User: The target is a DUF402 domain-containing protein from Thermoactinomycetaceae.

Target sequence: MSVRAGDIIQIESRKHSGVFHRSWERSIVLNCTDQSLLVANRDVGVTEADGRKWVSKGLALCQFHRNEWFNTILLFSSDGFYRFYCNIAAPFIIENQRLIYTDYDLDLLVEADGSYRWLDQDEFEKNRRLYRYPPHIVTNVMAGVEKLEFNVKNQKDPFNTEFVTNGYHLYLSREHQLMG

Starting nanobody, numbered sequentially along its chain: EVQLVESGGGLVQPGGSLRLSCAASGRIFSYNSMAWYRQAPGKGRELVAGITLAGFTMMADSVKGRFTISRDNAKNTLYLQMNSLRPEDTAVYYCAARVGRDKPHTLLDPGALDYWGQGTLVTVSS

Predicted starting complex, target first:
Amino acid sequence: MSVRAGDIIQIESRKHSGVFHRSWERSIVLNCTDQSLLVANRDVGVTEADGRKWVSKGLALCQFHRNEWFNTILLFSSDGFYRFYCNIAAPFIIENQRLIYTDYDLDLLVEADGSYRWLDQDEFEKNRRLYRYPPHIVTNVMAGVEKLEFNVKNQKDPFNTEFVTNGYHLYLSREHQLMG
Amino acid sequence: EVQLVESGGGLVQPGGSLRLSCAASGRIFSYNSMAWYRQAPGKGRELVAGITLAGFTMMADSVKGRFTISRDNAKNTLYLQMNSLRPEDTAVYYCAARVGRDKPHTLLDPGALDYWGQGTLVTVSS
């Protein structure tokens, strides 16, 4: 299944068992390559596993990878870009204009100055036992952790000013389609 | 010792504005997710807005476009700017915090919040 720039999609995260975790109602595809997908949402409606809803205020640009075990959210306020939020997650699939990925619990917070810290590390160990992650999942998660840290430390995309600036300009070029 | 103290409530006409403040003491502000809840007479507490530890801003759909949440780390203060107020916004507004975890969904569960303020009354009536 394929998507292209300008398409409106939903994003859905799941836990290892396939159970619904969270969804984002409306995002626009900004860029699509053979390696990755960049999407944007603004003031997006979010639905939690138990059906409760809330609004995520602000602009988010989200980069998903076809073969890497993480995805990265670029967060913007009214004052501009301010940080990255990275999820350890299996590569996405596309189904009926829905981007679906399996969340693997670990999250990395990266400040605009490049400093970073891992969040909720005990959640991975808890869920590994609860869902009985097979060894190949654990291996891929750990490889994703190592690759993500390498990318942050070496300012590989998206962890550099050029990527952030270009992504924002792509968003601006499609802002009217997201709103409509 | 952690304390949350709300201020800024009062009586306001429909269409008016108020700014609520929540002063936080201690080290709680730098290491927590924080939220504004409200409770109308005879109702349960409901989330109004929140800021997670990671900085994600959450808004209840009922106040989207009218309210803005913000925090000032230098002053250890959480704010709620309330515009275009309606009679159904009448409630006691509470500041609350969850320490040490960045789990957006926990801000949706009042039982998961570690600290609560005493509340400030907002009355919207003509």
């Amino acid at each position: 299944m394929s998507v292209r720039a300008g398409d409106i999609i939903q994003i859905e995260s799941r836990k290892h068992s396939g159970v619904f975790h969270r969804s984002w109602e409306r995002s626009i595809v900004l860029n699509c390559t053979d390696q990755s997908l960049l999407v944007a949402n603004r003031d997006v409606g979010v639905t939690e596993a138990d059906g409760r809803k809330w609004v995520s205020k602000g602009l988010a640009l989200c980069q998903f990878h076809r073969n890497e075990w993480f995805n990265t959210i670029l967060l913007f306020s009214s004052d501009g870009f301010y940080r990255f939020y990275c999820n350890i997650a299996a590569p996405f699939i596309i189904e009926n204009q829905r981007l679906i990925y399996t969340d693997y619990d670990l999250d990395l917070l990266v400040e605009a100055d490049g400093s970073y810290r891992w969040l909720d590390q005990d959640e991975f160990e808890k869920n590994r036992r609860l869902y009985r992650y097979p060894p190949h999942i654990v291996t891929n998660v750990m490889a994703g952790v190592e690759k993500l840290e390498f990318n942050v430390k070496n300012q590989k995309d998206p962890f550099n000013t050029e990527f952030v600036t270009n992504g924002y300009h792509l968003y601006l070029s499609r802002e009217h389609q997201l709103m409509g | 010792e952690v304390q949350l103290v709300e201020s800024g409530g009062g009586l306001v006409q429909p269409g008016g504005s108020l700014r609520l403040s929540c002063a936080a003491s201690g080290r709680i502000f730098s290491y927590n997710s924080m939220a504004w809840y409200r409770q109308a007479p005879g109702k349960g507490r409901e989330l109004v807005a929140g800021i997670t530890l990671a900085g994600f801003t959450m808004m209840a759909d009922s106040v989207k476009g009218r309210f803005t949440i913000s925090r000032d780390n230098a002053k250890n203060t959480l704010y709620l700017q309330m515009n275009s107020l309606r009679p159904e916004d009448t409630a006691v507004y509470y500041c609350a915090a969850r320490v040490g975890r960045d789990k957006p969904h926990t801000l949706l569960d009042p039982g998961a919040l570690d600290y609560w303020g005493q509340g400030t009354l907002v009355t919207v009536s003509s």

All structures and binding effects discussed here are computed predictions, not measurements.

The first step is G111→D in the binder's CDR3. What does it do?

Expert: G111 has no steady contact with the target. With aspartate there, predicted binding is weaker. D111 finds no partner either, and binder K103 loses a salt bridge with target E123, which suggests an indirect effect on the loop's shape.

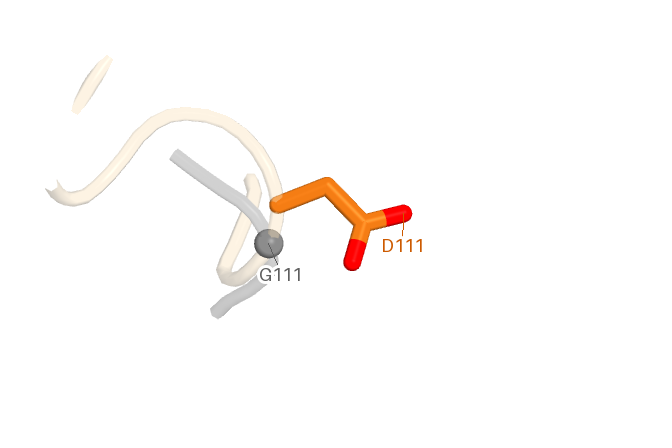
G111→D, with no target residue near enough to draw; close-ups show the old side chain in gray, the new one in orange and target residues in blue. Dashes in these pictures mark polar contacts in a single prediction; the text follows the consensus of the predictions, so the two can differ.

User: What about R101→N in the same loop?

Expert: R101 forms a salt bridge with target D122. The variant scores below the parent, meaning the best design so far. N101 only grazes target D120, and probably lacks the reach and charge to engage these acidic residues.

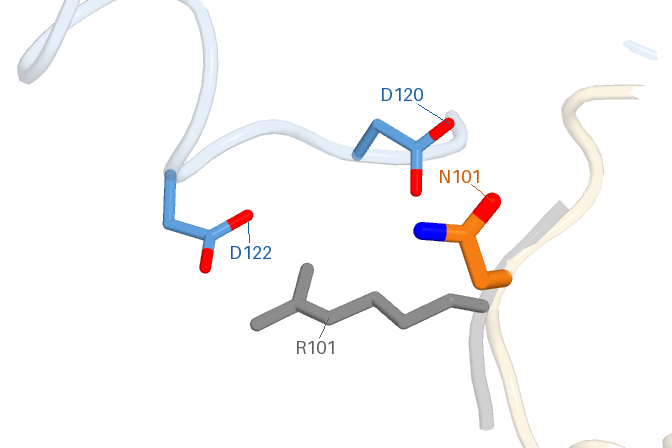
R101→N beside target D120 and D122.

User: How does M58→A in CDR2 fare?

Expert: M58 rests against W54, on a strand of the target. The predicted effect is strongly negative, and no reliable bound arrangement emerges. Alanine is likely too small to cover the tryptophan ring as the long, nonpolar methionine does.

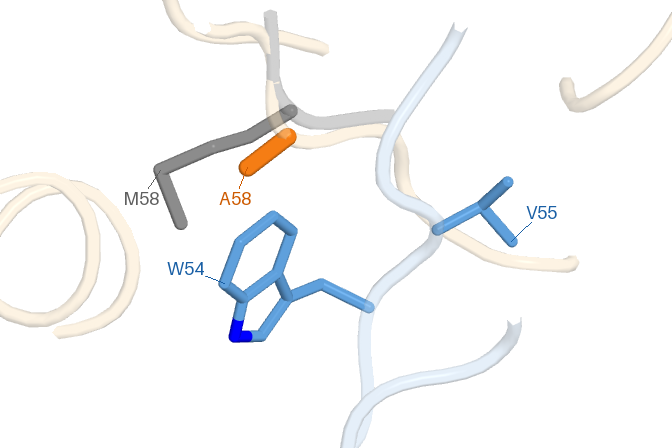
M58→A laid onto the parent's pose, with target W54 and V55.

User: And D109→Y in CDR3?

Expert: D109 only brushes target R52. Predicted affinity is far lower with tyrosine, and the binder cannot be placed with confidence. So faint a contact does not explain so large a loss.

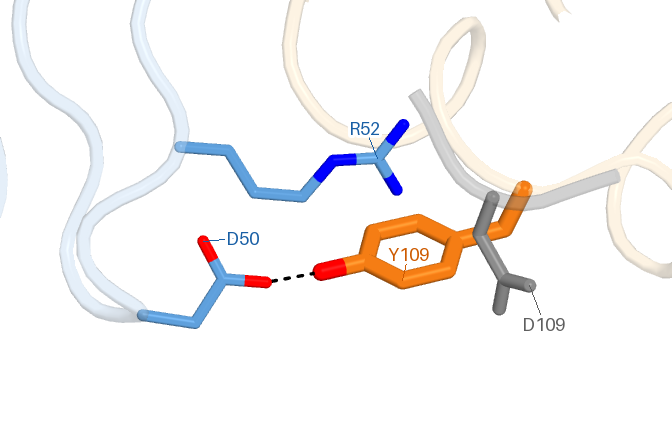
D109→Y near target D50 and R52.

User: What happens with D109→E?

Expert: This keeps the negative charge at that light contact with target R52 and adds one methylene. It is computed to be highly unfavorable, with no dependable pose. Charge alone is evidently not enough, and aspartate's exact geometry may help shape CDR3.

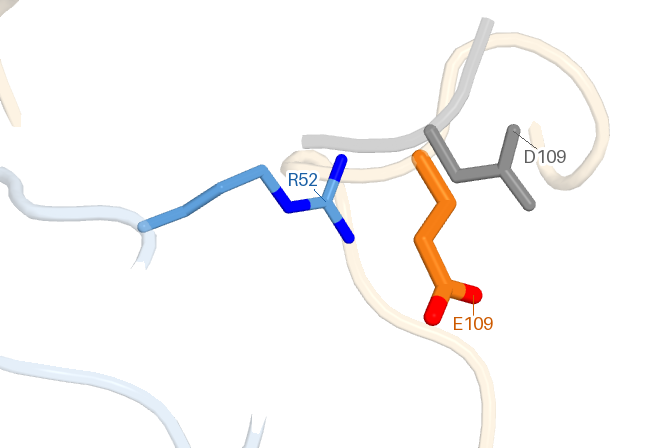
D109→E laid onto the parent's pose, with target R52.

User: What does R101→S do?

Expert: It replaces the arginine that pairs with target D122. Predicted binding is much weaker, and the binder's placement becomes uncertain. Both short, neutral replacements lose ground here, which points to a need for the salt bridge, though the contacts do not say why serine costs more than asparagine.

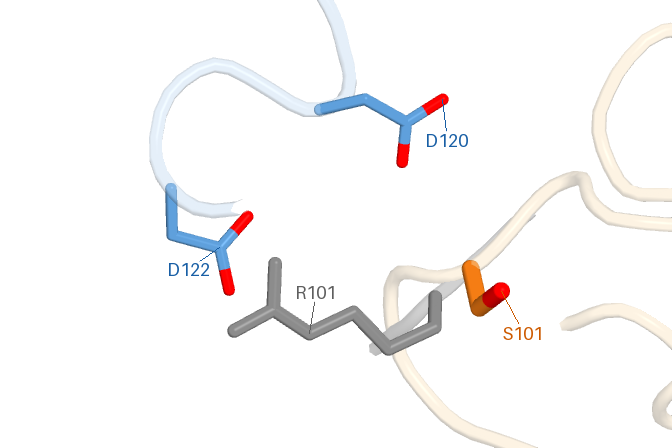
R101→S with target D120 and D122.

User: How about F56→I + T57→E in CDR2?

Expert: F56 lies against target I73, L75 and Y85. T57 leans on target K57 and shares a backbone-to-backbone hydrogen bond with it. The pair scores above the starting design and becomes the parent.

I56 now touches target W54, while E57 keeps the backbone bond without the packing. Binder D102 also ends up close to the like-charged target D120. The smaller, branched isoleucine may fit better beside the tryptophan, but neither mutation can be credited alone.

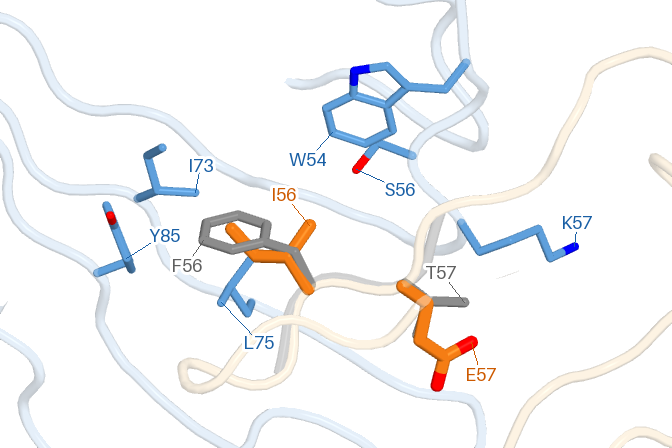
F56→I + T57→E among target W54, K57, I73, L75 and Y85.

User: What is the effect of L108→H in CDR3?

Expert: L108 nestles against target E48, R52 and W54, and its backbone hydrogen-bonds to that arginine. Histidine scores far below the parent and leaves no trustworthy pose. A polar, rigid ring is probably a poor match for a site made of tryptophan and the carbon stems of two charged side chains.

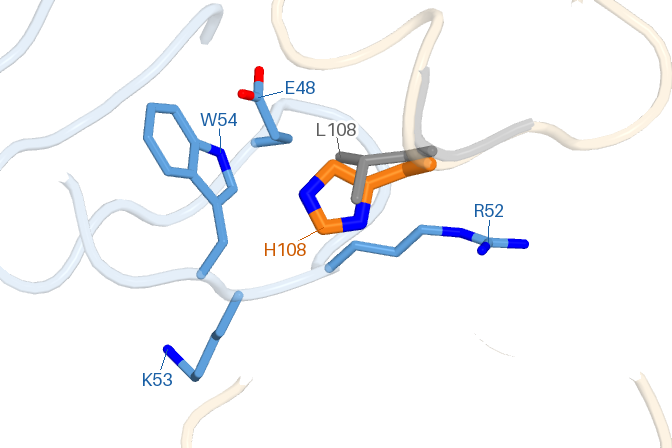
L108→H with target E48, R52, K53 and W54.

User: And D102→S, also in CDR3?

Expert: D102 hydrogen-bonds to target Y85, touches target L119 and sits near target D120. Predicted affinity is higher with serine, and the mutation is carried forward.

S102 keeps the leucine contact and hydrogen-bonds to target D120. Elsewhere, binder L53 reaches target L119, and binder K103 gives up a salt bridge with target D120. The likely gain comes from trading repulsion between two carboxylates for a hydrogen bond.

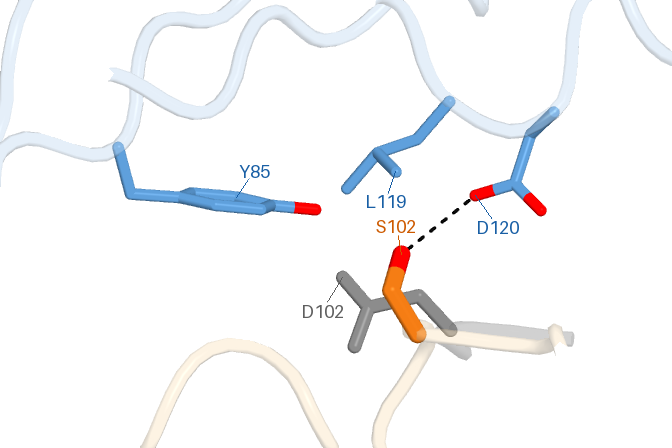
D102→S with target Y85, L119 and D120.

User: K103→D reverses the charge next door. What follows?

Expert: K103 has a salt bridge with target D107 and lies against target D120. The predicted effect is positive, making this the new parent. D103 pairs with target R22, and binder H105 gains contact with target E48. Both charges are within reach of this position, and pairing with the arginine may seat the loop better.

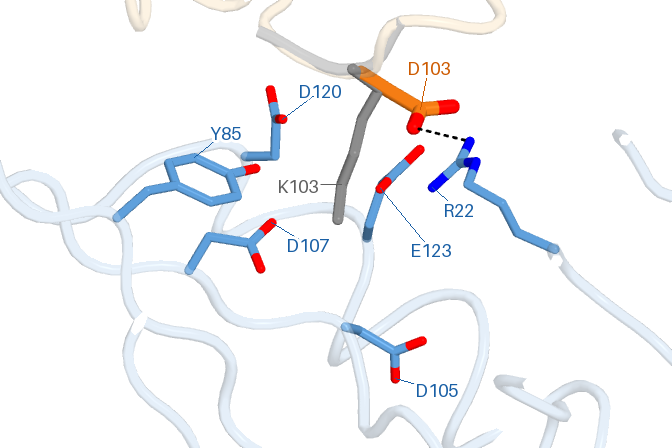
K103→D amid target R22, Y85, D107, D120 and E123.

User: Back in CDR2, what does E57→Y do?

Expert: Binder E57 holds target K57 only through their backbone hydrogen bond. Predicted binding is stronger with tyrosine, which joins the parent. Y57 retains the bond and packs against the lysine, while binder I56 picks up target L75. The broad aromatic ring plausibly gives the lysine's hydrocarbon chain a surface to lie on.

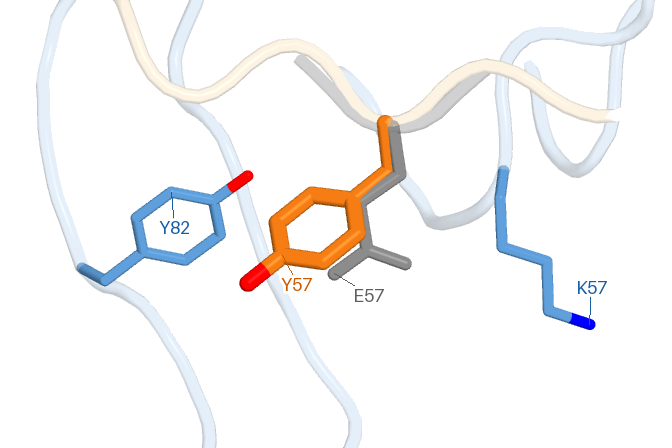
E57→Y beside target K57 and Y82.

User: How does D103→E + H105→R in CDR3 compare?

Expert: D103 pairs with target R22, while H105 touches target E48 and hydrogen-bonds to target D50 and R52. Together the mutations score far below the parent.

E103 keeps the salt bridge but approaches the like-charged target E48, and R105 pairs with target E123 instead. The binder shifts, making new contacts through its S30, Y31 and G55 but losing the backbone bonds from CDR2 to target Y82 and R83. The longer side chains may not fit the original polar network, though their separate shares are unknown.

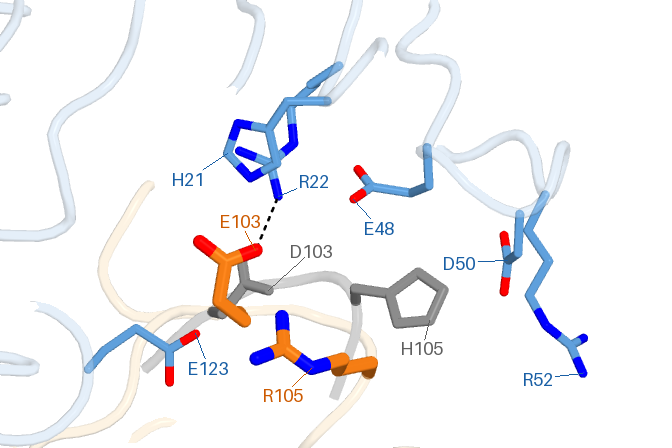
D103→E + H105→R with target R22, E48, D50, R52 and E123.

User: What about D109→N?

Expert: D109 still makes only glancing contact with target R52, and asparagine has nearly the same shape without the charge. The predicted effect is severely negative, with no well-defined complex. Taken with the glutamate result, this suggests that both length and charge matter, for reasons the target contacts do not reveal.

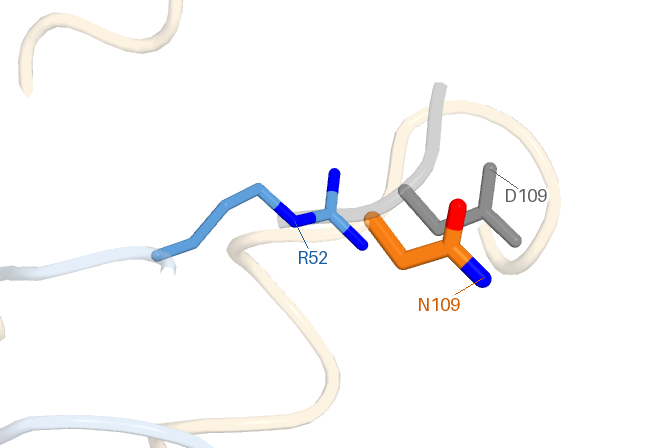
D109→N laid onto the parent's pose, near target R52.

User: And A54→M in CDR2?

Expert: Binder A54 sits against target Y85, with a backbone hydrogen bond to target R83. Methionine gives much lower predicted affinity. It reaches target W24 as well as Y85, but the binder moves, losing the backbone bonds made by its residues 54, 55 and 57 in the parent. New contacts through binder S30, Y31 and G55 do not compensate. The original pose probably has room only for a small side chain here.

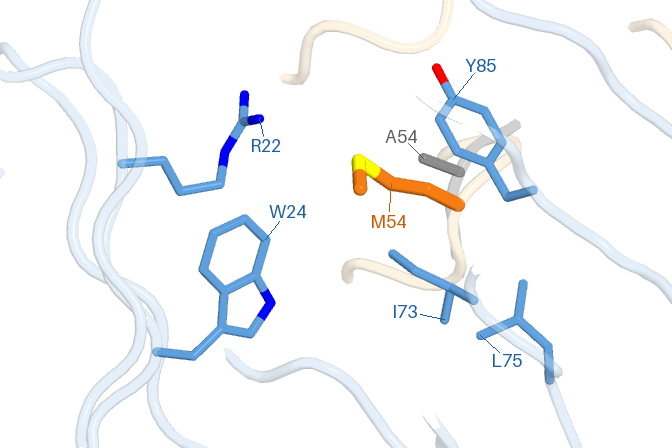
A54→M with the parent laid onto the new pose, showing target R22, W24, I73, L75 and Y85.

User: How does D109→Y behave in the current parent?

Expert: The aspartate again just skims target R52, and predicted binding is far weaker with tyrosine. Y109 makes only marginal contact with target D50 and R52 in a shifted pose. Binder I56, R101 and H105 lose their links to target L75, D120 and D50, respectively. Such scattered losses fit the idea that binder D109 supports the overall binding geometry.

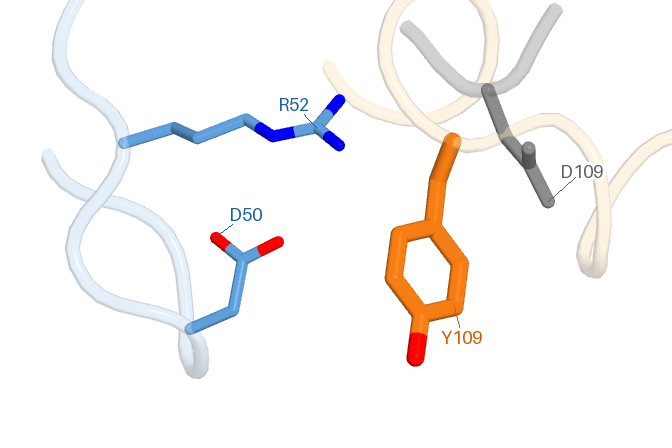
D109→Y beside target D50 and R52.

User: What comes of Y57→S?

Expert: Binder Y57 has both packing and a backbone bond with target K57. Serine is computed to be very unfavorable, and no convincing pose remains. Losing the ring's surface likely contributes, but cannot be the whole story, since glutamate holds a pose here without that packing.

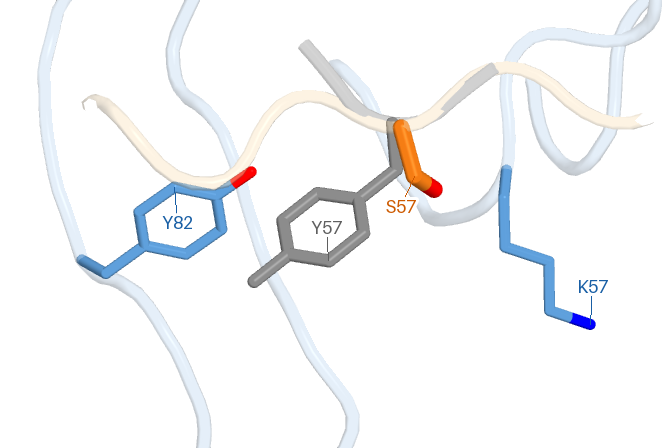
Y57→S laid onto the parent's pose, with target K57 and Y82.

User: What does G100→D in CDR3 do?

Expert: G100 is scarcely in contact with target D120. The variant scores far below the parent. D100 forms a salt bridge with target R117 and touches target L119, but the binder is displaced, and CDR2 loses its links to target L75, Y82 and R83. Binder S30, Y31 and G55 find new contacts. Glycine may allow a close approach or a backbone turn that aspartate cannot.

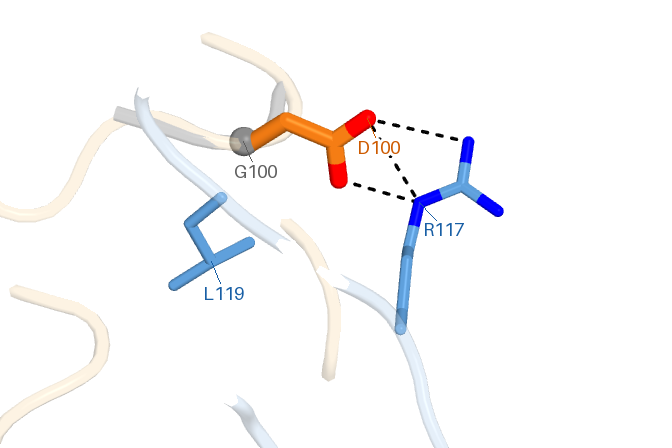
G100→D with the parent laid onto the new pose, showing target R117 and L119.

User: And L108→P?

Expert: L108 contacts target E48, R52 and W54, with a backbone bond to the arginine. Predicted affinity is much lower with proline, which barely reaches target R52. Binder P104 leaves target W54 for target Y85 and D107, and binder R101 and S102 lose their bonds to target D120. Proline removes leucine's bulk and constrains the backbone, which probably distorts the loop.

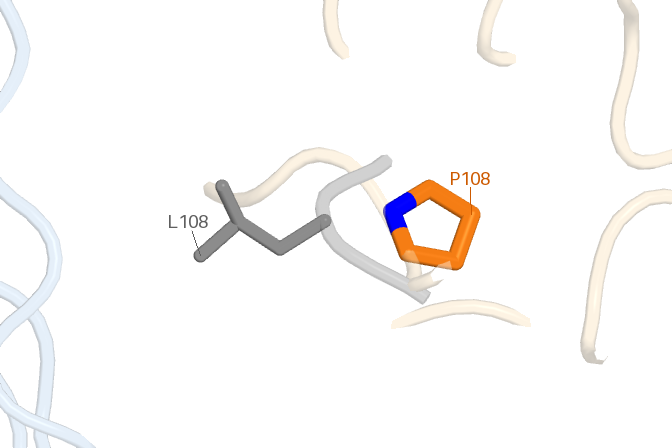
L108→P with the parent laid onto the new pose and no target residue near enough to draw.

User: Which design ranks best overall?

Expert: The one carrying F56→I + T57→Y + D102→S + K103→D. Its predicted binding is far stronger than that of the start, and its interface is modelled with confidence.

Final sequence: EVQLVESGGGLVQPGGSLRLSCAASGRIFSYNSMAWYRQAPGKGRELVAGITLAGIYMMADSVKGRFTISRDNAKNTLYLQMNSLRPEDTAVYYCAARVGRSDPHTLLDPGALDYWGQGTLVTVSS

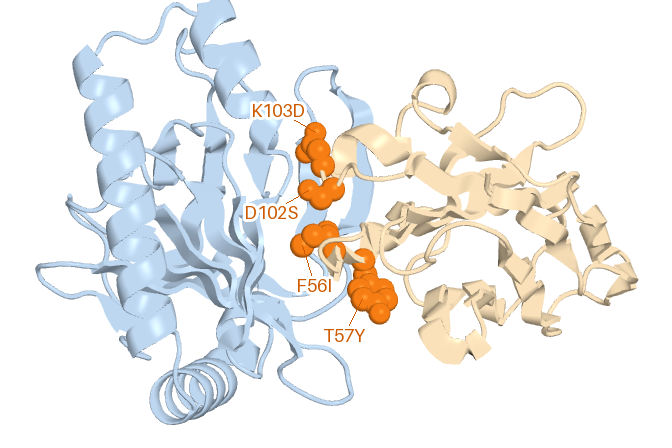
The final complex, with the target in pale blue, the binder in pale orange and side chains that differ from the start as orange spheres.

User: What does this target want from a binder?

Expert: The predictions favor nonpolar cover for target W54, supplied by binder I56, M58, P104 and L108. They also favor a CDR2 held by backbone hydrogen bonds, from binder A54, G55, Y57 and M59 to target R83, Y82, K57 and V55, respectively. That arrangement does best with a small side chain at binder position 54 and an aromatic one at 57.

In CDR3, they favor chemistry matched to each local partner: arginine at 101 for target D120 and D122, neutral serine at 102 beside target D120, and aspartate at 103 for target R22. Binder H105 adds hydrogen bonds to target D50 and R52.

On the binder, the predictions argue against shrinking Y57, M58 or R101, putting histidine or proline at 108, enlarging A54 or G100, and lengthening 103 and 105 together. New contacts that come with a shifted pose do not make up for those lost. Binder D109 is also best kept: it hardly meets the target, yet every replacement tried gives much weaker predicted binding.